# A nanobody against a Roadblock/LAMTOR2 domain protein

The target is a Roadblock/LAMTOR2 domain-containing protein from Nitrosarchaeum sp.

Target sequence: MISYDEICEVLLRVDPSIRYVGILDGEKITFRKRTGLYSLLNTSENVKSATHALMRWQSRRVFAAKFGMPLYAMAEYKLIKRVTMQLKGNVILLVSMDKDAPHDKIIKKLLKIKEKLSTDT

Starting nanobody, numbered sequentially along the chain: EVQLQASGGGLVQPGGSLRLSCAASGINVGNNVMSWYRQAPGKQREVVATISPNVPPVYQDSVEGRFTISRDMAKNTVYLQMNSLKPEDTAVYFCNAFVSSPGFSDYWGQGTQVTVSS

This is the structural model for those sequences.
């Protein structure tokens, strides 16, 4: 059975422009980051960031009956891009990438991998 | 002790094919995240393909459709089938195992040279 650490590493290897992959499951965050990269956020900030991403995700589900379930959300900053997806249940996947990352291509690959993980119950 | 032995490199003409092998000991290739990386002269090492339990293989865009990563559990070996080779595929290819327990460890094999030239 693939672990959250292994999922993070696989997803980190999808594209060289990915900086960080994190999984928030309840109170626990599991993450991997690009080797040799200085983190923009410390451990406390990463937990806070992931918790806020979960809160925003729950907010987006309010209109799911009208719009369907959200597939992903993206925020583009001057320095990075950040993508949020629901992995399963209340488990949130958070991916950050370089500001010039090919986010459309990356997101398509991430969604395909996520679908395969959900069919493995 | 984890050991990875990469082999199968060589000189081929454009359009040719090669199959790289990575024989592993000290780990099970079916239970771990296994990758092929490559490094061309003067460039950074880059991931080419990744295979892991219960997840479809992941490929770098430039090789998708031409390269296939696979594994043989009985031989404890990971393969990279490289078809329709191009001069830009010229590099030293490295096998990698990511082991998440205990702690996080990457294990690397010796490189195998692939040269695509007329």
């Amino acid at each position: 059975m693939i672990s959250y650490d292994e999922i993070c590493e696989v997803l980190l290897r999808v594209d060289p422009s990915i900086r960080y992959v994190g999984i928030l499951d309840g109170e626990k965050i599991t993450f991997r980051k690009r080797t040799g990269l200085y983190s923009l956020l410390n451990t406390s900030e990463n937990v806070k960031s992931a918790t806020h991403a979960l809160m925003r995700w729950q907010s987006r589900r309010v209109f799911a009956a009208k719009f369907g379930m959200p597939l992903y959300a993206m925020a583009e900053y001057k320095l990075i891009k950040r993508v949020t997806m629901q992995l399963k249940g209340n488990v949130i996947l958070l991916v950050s990438m370089d500001k010039d990352a090919p986010h459309d291509k990356i997101i398509k690959k991430l969604l395909k991998i996520k679908e395969k993980l959900s069919t493995d119950t | 002790e984890v050991q990875l032995q990469a082999s199968g490199g060589g000189l081929v003409q454009p359009g040719g094919s090669l199959r790289l092998s990575c024989a592993a000991s000290g780990i099970n290739v079916g239970n771990n995240v296994m990758s092929w990386y490559r490094q061309a002269p003067g460039k950074q090492r880059e991931v080419v393909a990744t295979i892991s339990p219960n997840v479809p293989p992941v490929y770098q865009d430039s090789v998708e459709g031409r390269f296939t990563i696979s594994r043989d559990m009985a031989k404890n070996t990971v393969y990279l089938q490289m078809n329709s080779l191009k001069p830009e595929d010229t590099a030293v290819y490295f096998c990698n195992a990511f082991v998440s327990s205990p702690g996080f460890s990457d294990y690397w094999g010796q490189g195998t040279q692939v040269t695509v030239s007329s």

All the structures and changes in binding that follow are computational predictions, not measurements.

## CDR1 and CDR2

We begin with S35Q in CDR1, and the calculation disfavors it. In the parent sequence, our best design so far, Ser35 hydrogen-bonds to the target's Arg13. Glutamine can make such bonds too, but the candidate has no reliable binding mode, so perhaps the longer side chain does not fit.

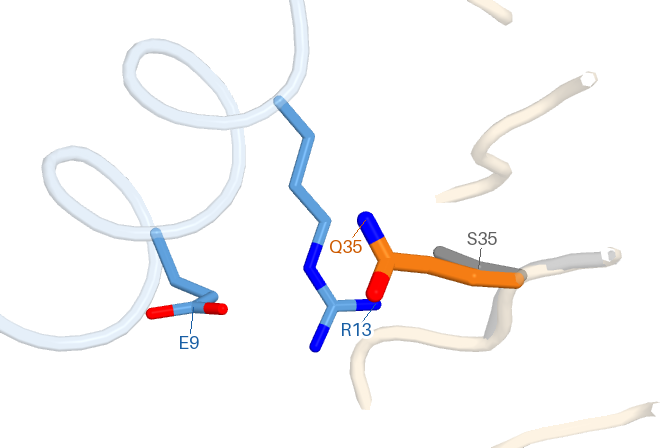
S35Q laid onto the parent's pose beside target Glu9 and Arg13, with the old side chain gray, the new one orange and target residues blue. Here and below, any dashes link polar atoms that lie close in one sampled model; the description keeps to bonds found in a majority of the models.

Next comes V55W in CDR2, a predicted loss. The binder's Val55 rests against the target's Ile113. Tryptophan keeps the hydrophobic character but is far larger, and the complex can no longer be placed with confidence. Crowding is a likely reason.

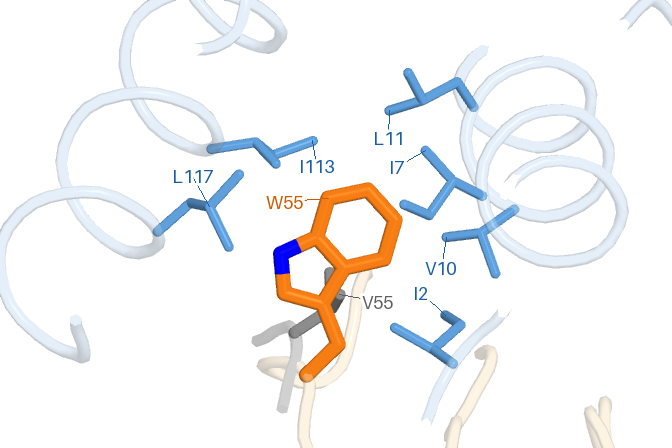
V55W among target Ile2, Ile7, Val10, Leu11, Ile113 and Leu117.

With S35E and N54Y together, predicted binding is reduced. Ser35 has its hydrogen bond to target Arg13, while Asn54 in CDR2 only grazes target Met1 and Asp120. A glutamate facing an arginine sounds attractive, yet no dependable pose emerges. Either mutation could be responsible.

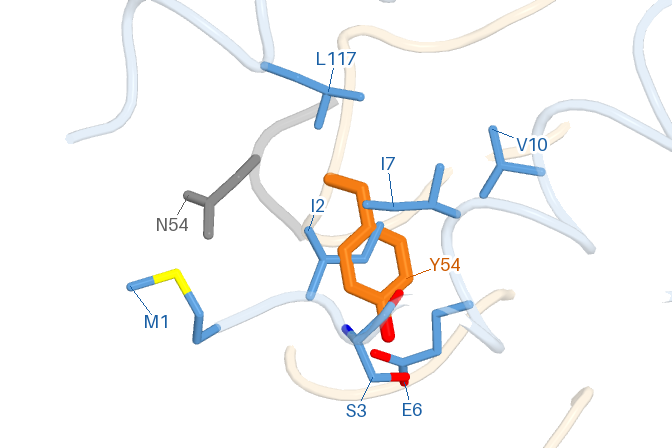
N54Y laid onto the parent's pose near target Met1, Ile2, Glu6 and Leu117.

## Position 98 and the surrounding loops

In CDR3, F98H is predicted to destabilize the complex. The binder's Phe98 lies against the target's Glu6, Glu9 and Arg32. Histidine offers a smaller, more polar ring, and the arrangement becomes uncertain. In this parent, the broader nonpolar face may help seat the loop.

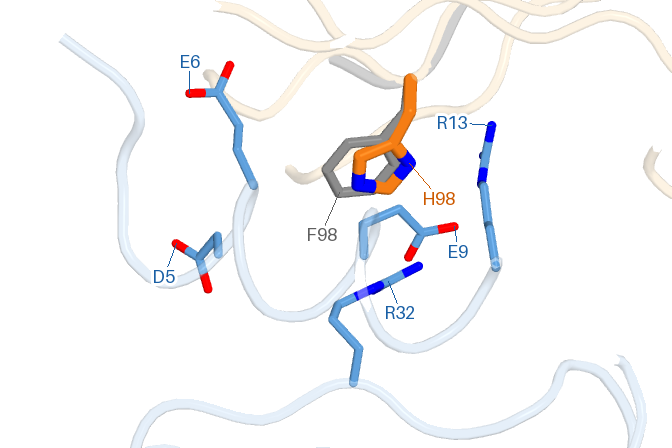
F98H laid onto the parent's pose near target Glu6, Glu9, Arg13 and Arg32.

The pair Y59K and N96L also gives a predicted loss. Tyr59 in CDR2 brushes the target's Lys109, and Asn96 in CDR3 hydrogen-bonds to its Arg13. This candidate puts a positive charge near a lysine and removes a polar partner from an arginine. Its pose is unreliable, and we cannot separate the two effects.

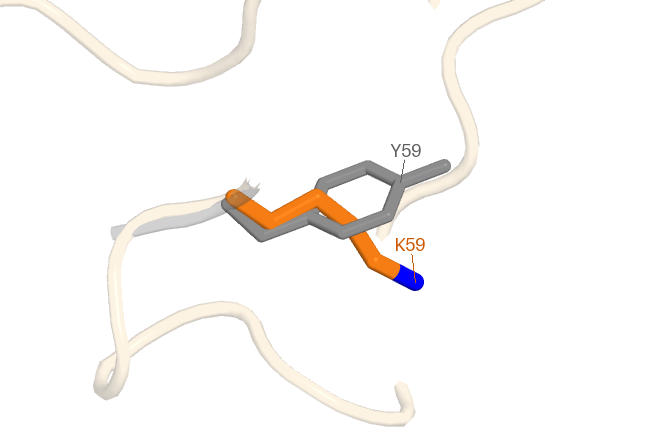
Y59K laid onto the parent's pose, with no target residue close enough to draw.

Back in CDR2, the calculation disfavors S52I. Ser52 makes only glancing contact with target Ile2 and Val10, so isoleucine might seem a way to fill a hydrophobic gap. But no convincing complex forms. The position may need a small side chain, a polar one, or both.

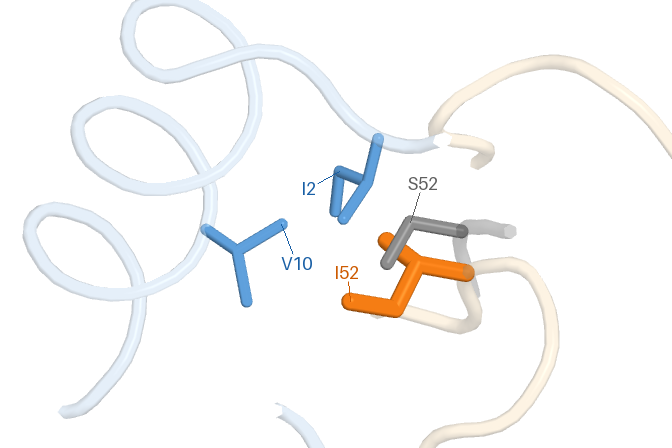
S52I beside target Ile2 and Val10.

F98Y reduces predicted binding. It adds just a hydroxyl to the ring that leans on target Glu6, Glu9 and Arg32, and that is enough to leave the pose in doubt. The contacts do not tell us why.

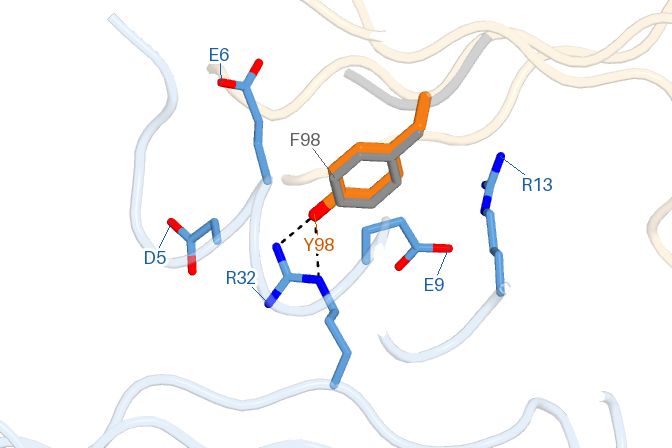
F98Y near target Asp5, Glu6, Glu9, Arg13 and Arg32.

For V33M in CDR1, the result is a predicted loss. Val33 sits on Glu6 and Val10 of the target's first helix, whereas the methionine candidate finds no well-defined position. A compact, branched side chain may suit this spot better than a long, flexible one.

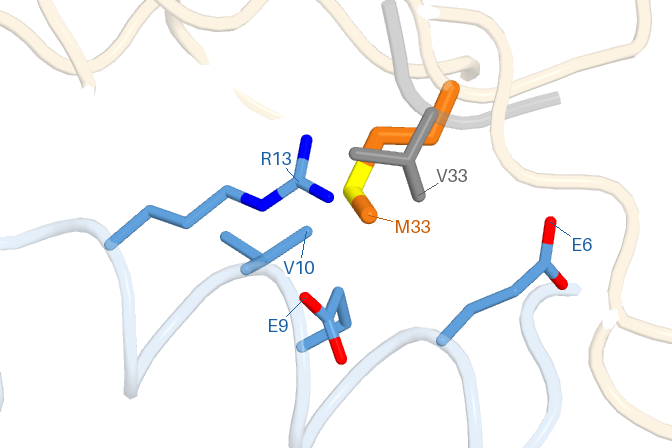
V33M facing target Glu6, Glu9, Val10 and Arg13.

## Along CDR2

T50S is disfavored by the calculation. The binder's Thr50 hardly reaches target Arg13, yet removing its methyl group leaves no trustworthy pose. So faint a contact explains little; the branched side chain may support the nanobody's own structure.

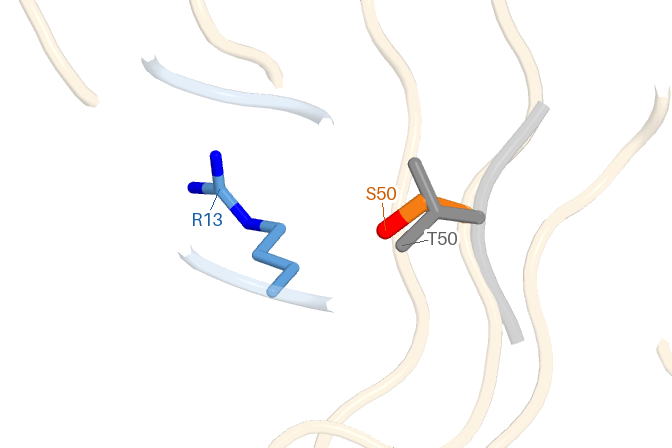
T50S near target Arg13.

Returning to position 52, S52Y is predicted to destabilize the complex. Tyrosine replaces the serine that skims target Ile2 and Val10, and the binding mode again becomes unclear. Aliphatic and aromatic replacements now fare alike, which suggests limited room.

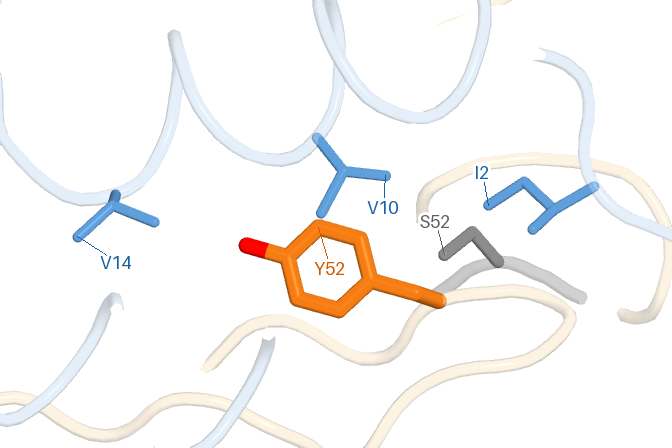
S52Y near target Ile2, Val10 and Val14.

With P56L, predicted binding falls. The binder's Pro56 lies against Lys116 in the target's last helix, and with leucine we cannot say where the nanobody sits. Proline restrains the backbone, so it may be shaping the loop as well as touching the target.

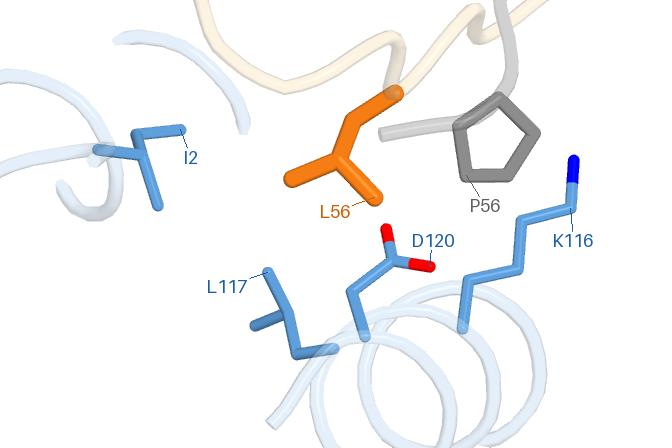
P56L near target Ile2, Lys116, Leu117 and Asp120.

Now we combine N54H with D106E in CDR3, and we get a predicted gain. Where Asn54 only grazed target Met1 and Asp120, His54 rests on target Ile2. Glu106 keeps the aspartate's salt bridge to target Arg13, and also its uncomfortable closeness to target Glu9.

The rest of the interface adjusts. Binder Glu46 and Val47 reach target Pro16, and binder Thr50 settles against Arg13. Binder Asp61 moves away from the like charge of target Asp15 but loses its salt bridge to Lys109, while binder Phe98 leaves target Glu6. The histidine's packing is a plausible contributor, though neither mutation is tested alone. Both enter the parent sequence.

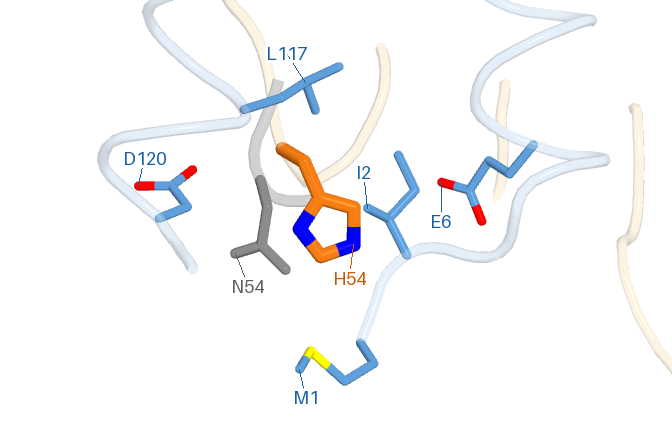
N54H near target Met1, Ile2, Glu6, Leu117 and Asp120.

## CDR3 and the target's charged side chains

N96Q with F98H leaves predicted binding essentially unchanged. Gln96 preserves the hydrogen bond to target Arg13, and His98 keeps the packing on target Glu9 while adding a hydrogen bond to it. Binder Val33 and Ser52 gain contacts with target Glu9 and Glu6, respectively, but contacts with target Pro16 and Ile113 disappear.

Notice that F98H alone was a predicted loss earlier. Its effect evidently depends on context, whether that means Gln96 or the updated parent. Neither mutation is kept.

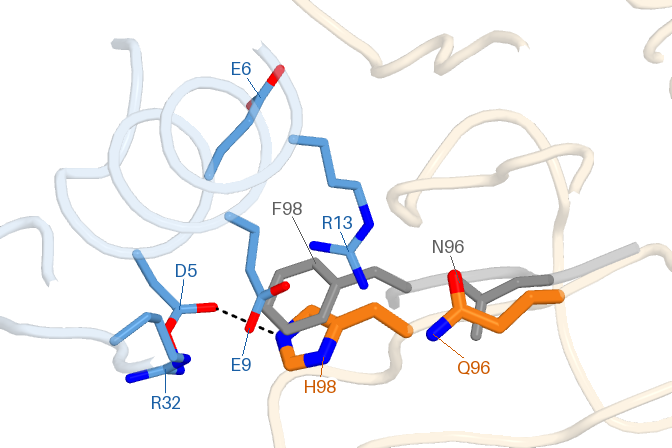
F98H and N96Q near target Asp5, Glu6, Glu9, Arg13 and Arg32.

S100L is favored by the calculation. Ser100 scarcely meets target Ser3 and Glu6, whereas Leu100 lies against Asp5 and Glu6. Why a leucine beside two acids? Charged side chains have nonpolar stems, and covering these probably helps.

Meanwhile binder Val33 shifts from target Glu6 to Glu9, binder Thr50 meets target Val10, and binder Ser52 hydrogen-bonds to Glu6. The contacts with target Pro16 are lost. This single mutation joins the parent sequence.

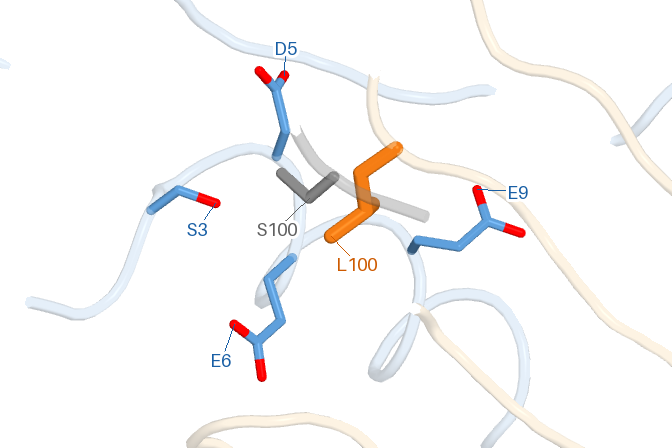
S100L near target Ser3, Asp5, Glu6 and Glu9.

F104E is predicted to stabilize the complex. Phe104 lies against target Asp5 and Arg32; Glu104 instead forms a salt bridge with Arg32. It also brings a negative charge near Asp5, and binder Phe98 loses touch with Arg32. The new charge pair apparently outweighs those costs, and we carry Glu104 forward.

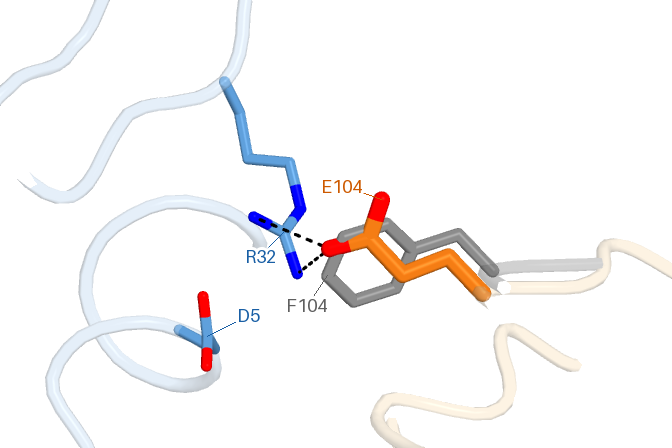
F104E with target Asp5 and Arg32.

One residue along, S105A makes no appreciable difference to predicted binding. Neither serine nor alanine holds a lasting contact with the target, and binder Asp61 loses its packing on target Lys105 without evident cost. The parent sequence stays as it is.

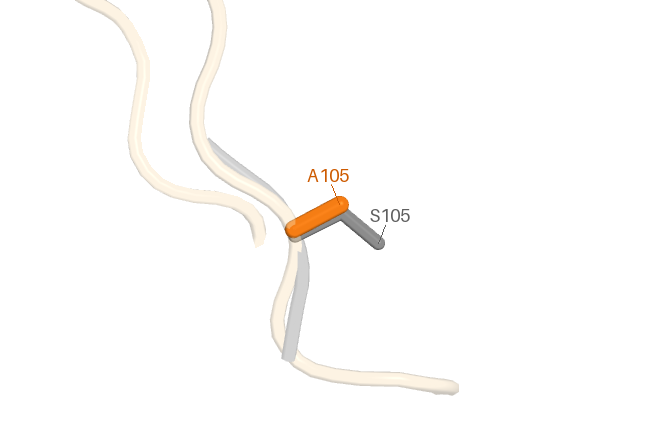
S105A, with no target residue close enough to draw.

## Around the target's Val10 and Arg13

With V33I and T50I, predicted binding is about the same. Ile33 covers target Glu9 and Val10 just as valine does, and Ile50 retains threonine's contact with Val10 while extending to Arg13. That arginine loses its hydrogen bond to binder Ser35, but gains one to binder Tyr37 and packing from binder Phe98. The exchanges seem to balance, and we keep the parent.

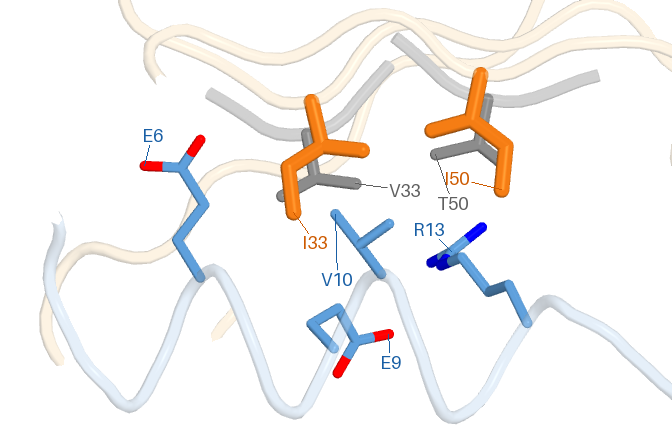
V33I and T50I facing target Glu6, Glu9, Val10 and Arg13.

The next candidate carries V33I, P57I, S101Y and S105A, and predicted binding is improved. Ile33 now spans target Glu6 as well as Glu9 and Val10. Tyr101 in CDR3 just brushes target Ser3, where the serine had no persistent contact. Positions 57 and 105 have no lasting target contact before or after, although binder Pro56 gains packing on target Ile113.

Wider coverage of the helix or a subtly reshaped CDR2 could explain the gain. But V33I and S105A have each appeared in a neutral candidate, and no single mutation can take the credit. All four are carried forward.

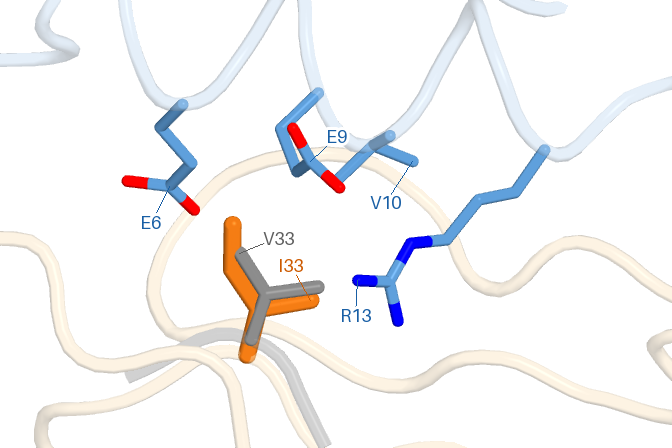
V33I facing target Glu6, Glu9, Val10 and Arg13.

N96S brings neither a predicted gain nor a predicted loss. Asn96 hydrogen-bonds to target Arg13, while the shorter serine makes no sustained contact, and binder Thr50 moves against the arginine. That hydrogen bond therefore looks dispensable here, perhaps because Arg13 has other partners. Asn96 stays.

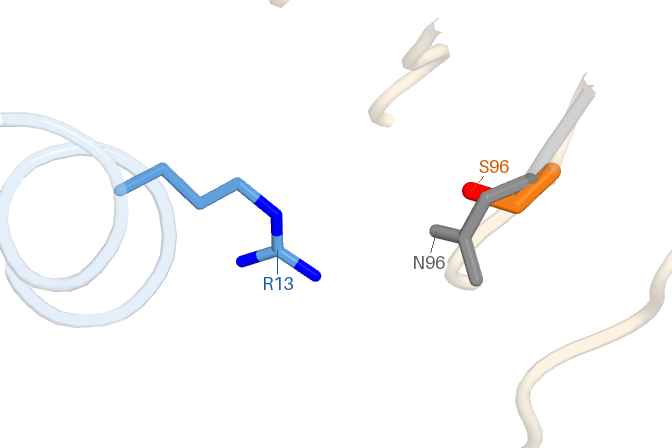
N96S near target Arg13.

## The whole interface

The best design carries V33I, N54H, P57I, S100L, S101Y, F104E, S105A and D106E. Its modelled interface is confident, and its predicted binding is far better than that of the starting nanobody.

Final sequence: EVQLQASGGGLVQPGGSLRLSCAASGINVGNNIMSWYRQAPGKQREVVATISPHVPIVYQDSVEGRFTISRDMAKNTVYLQMNSLKPEDTAVYFCNAFVLYPGEAEYWGQGTQVTVSS

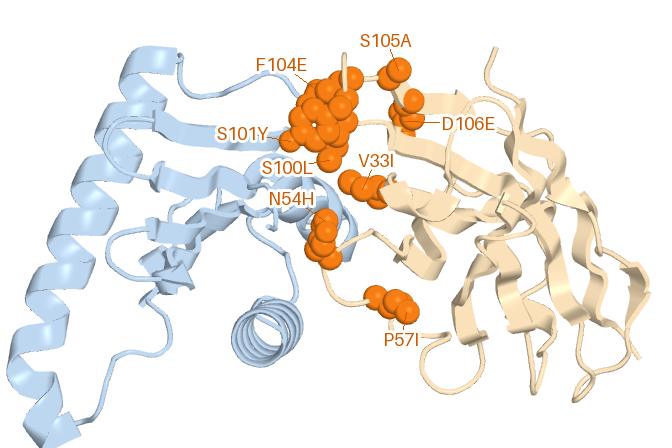
The final complex, with the target pale blue, the binder pale orange and side chains that differ from the start as orange spheres.

So what does this target want? The predictions favor close coverage of its first helix. Branched hydrophobic side chains, binder Ile33 and Leu100, lie across target Asp5, Glu6, Glu9 and Val10, with binder Phe98 also on Glu9. Target Glu6 takes hydrogen bonds from CDR2, through the small Ser52, His54 and the backbone of Val55.

They also favor compact nonpolar residues further along CDR2. Binder Val55 meets target Ile7 and Val10, Val58 meets target Val14, and Pro56 rests on Ile113, Lys116 and Leu117 of the last helix.

For the target's basic residues, the favored design supplies acids: Glu104 for Arg32, Glu106 for Arg13 and Asp61 for Lys109. The first has the clearest support, since it is introduced alone. Binder Ser35 and Asn96 also hydrogen-bond to Arg13, although each bond can be lost in a candidate with unchanged predicted binding.

What the predictions discourage, at least in the starting design, is extra bulk at binder positions 35, 52 and 55, methionine at 33, serine at 50, leucine at 56, and a more polar ring at 98 on its own. As position 98 shows, such preferences can shift when the rest of the binder changes.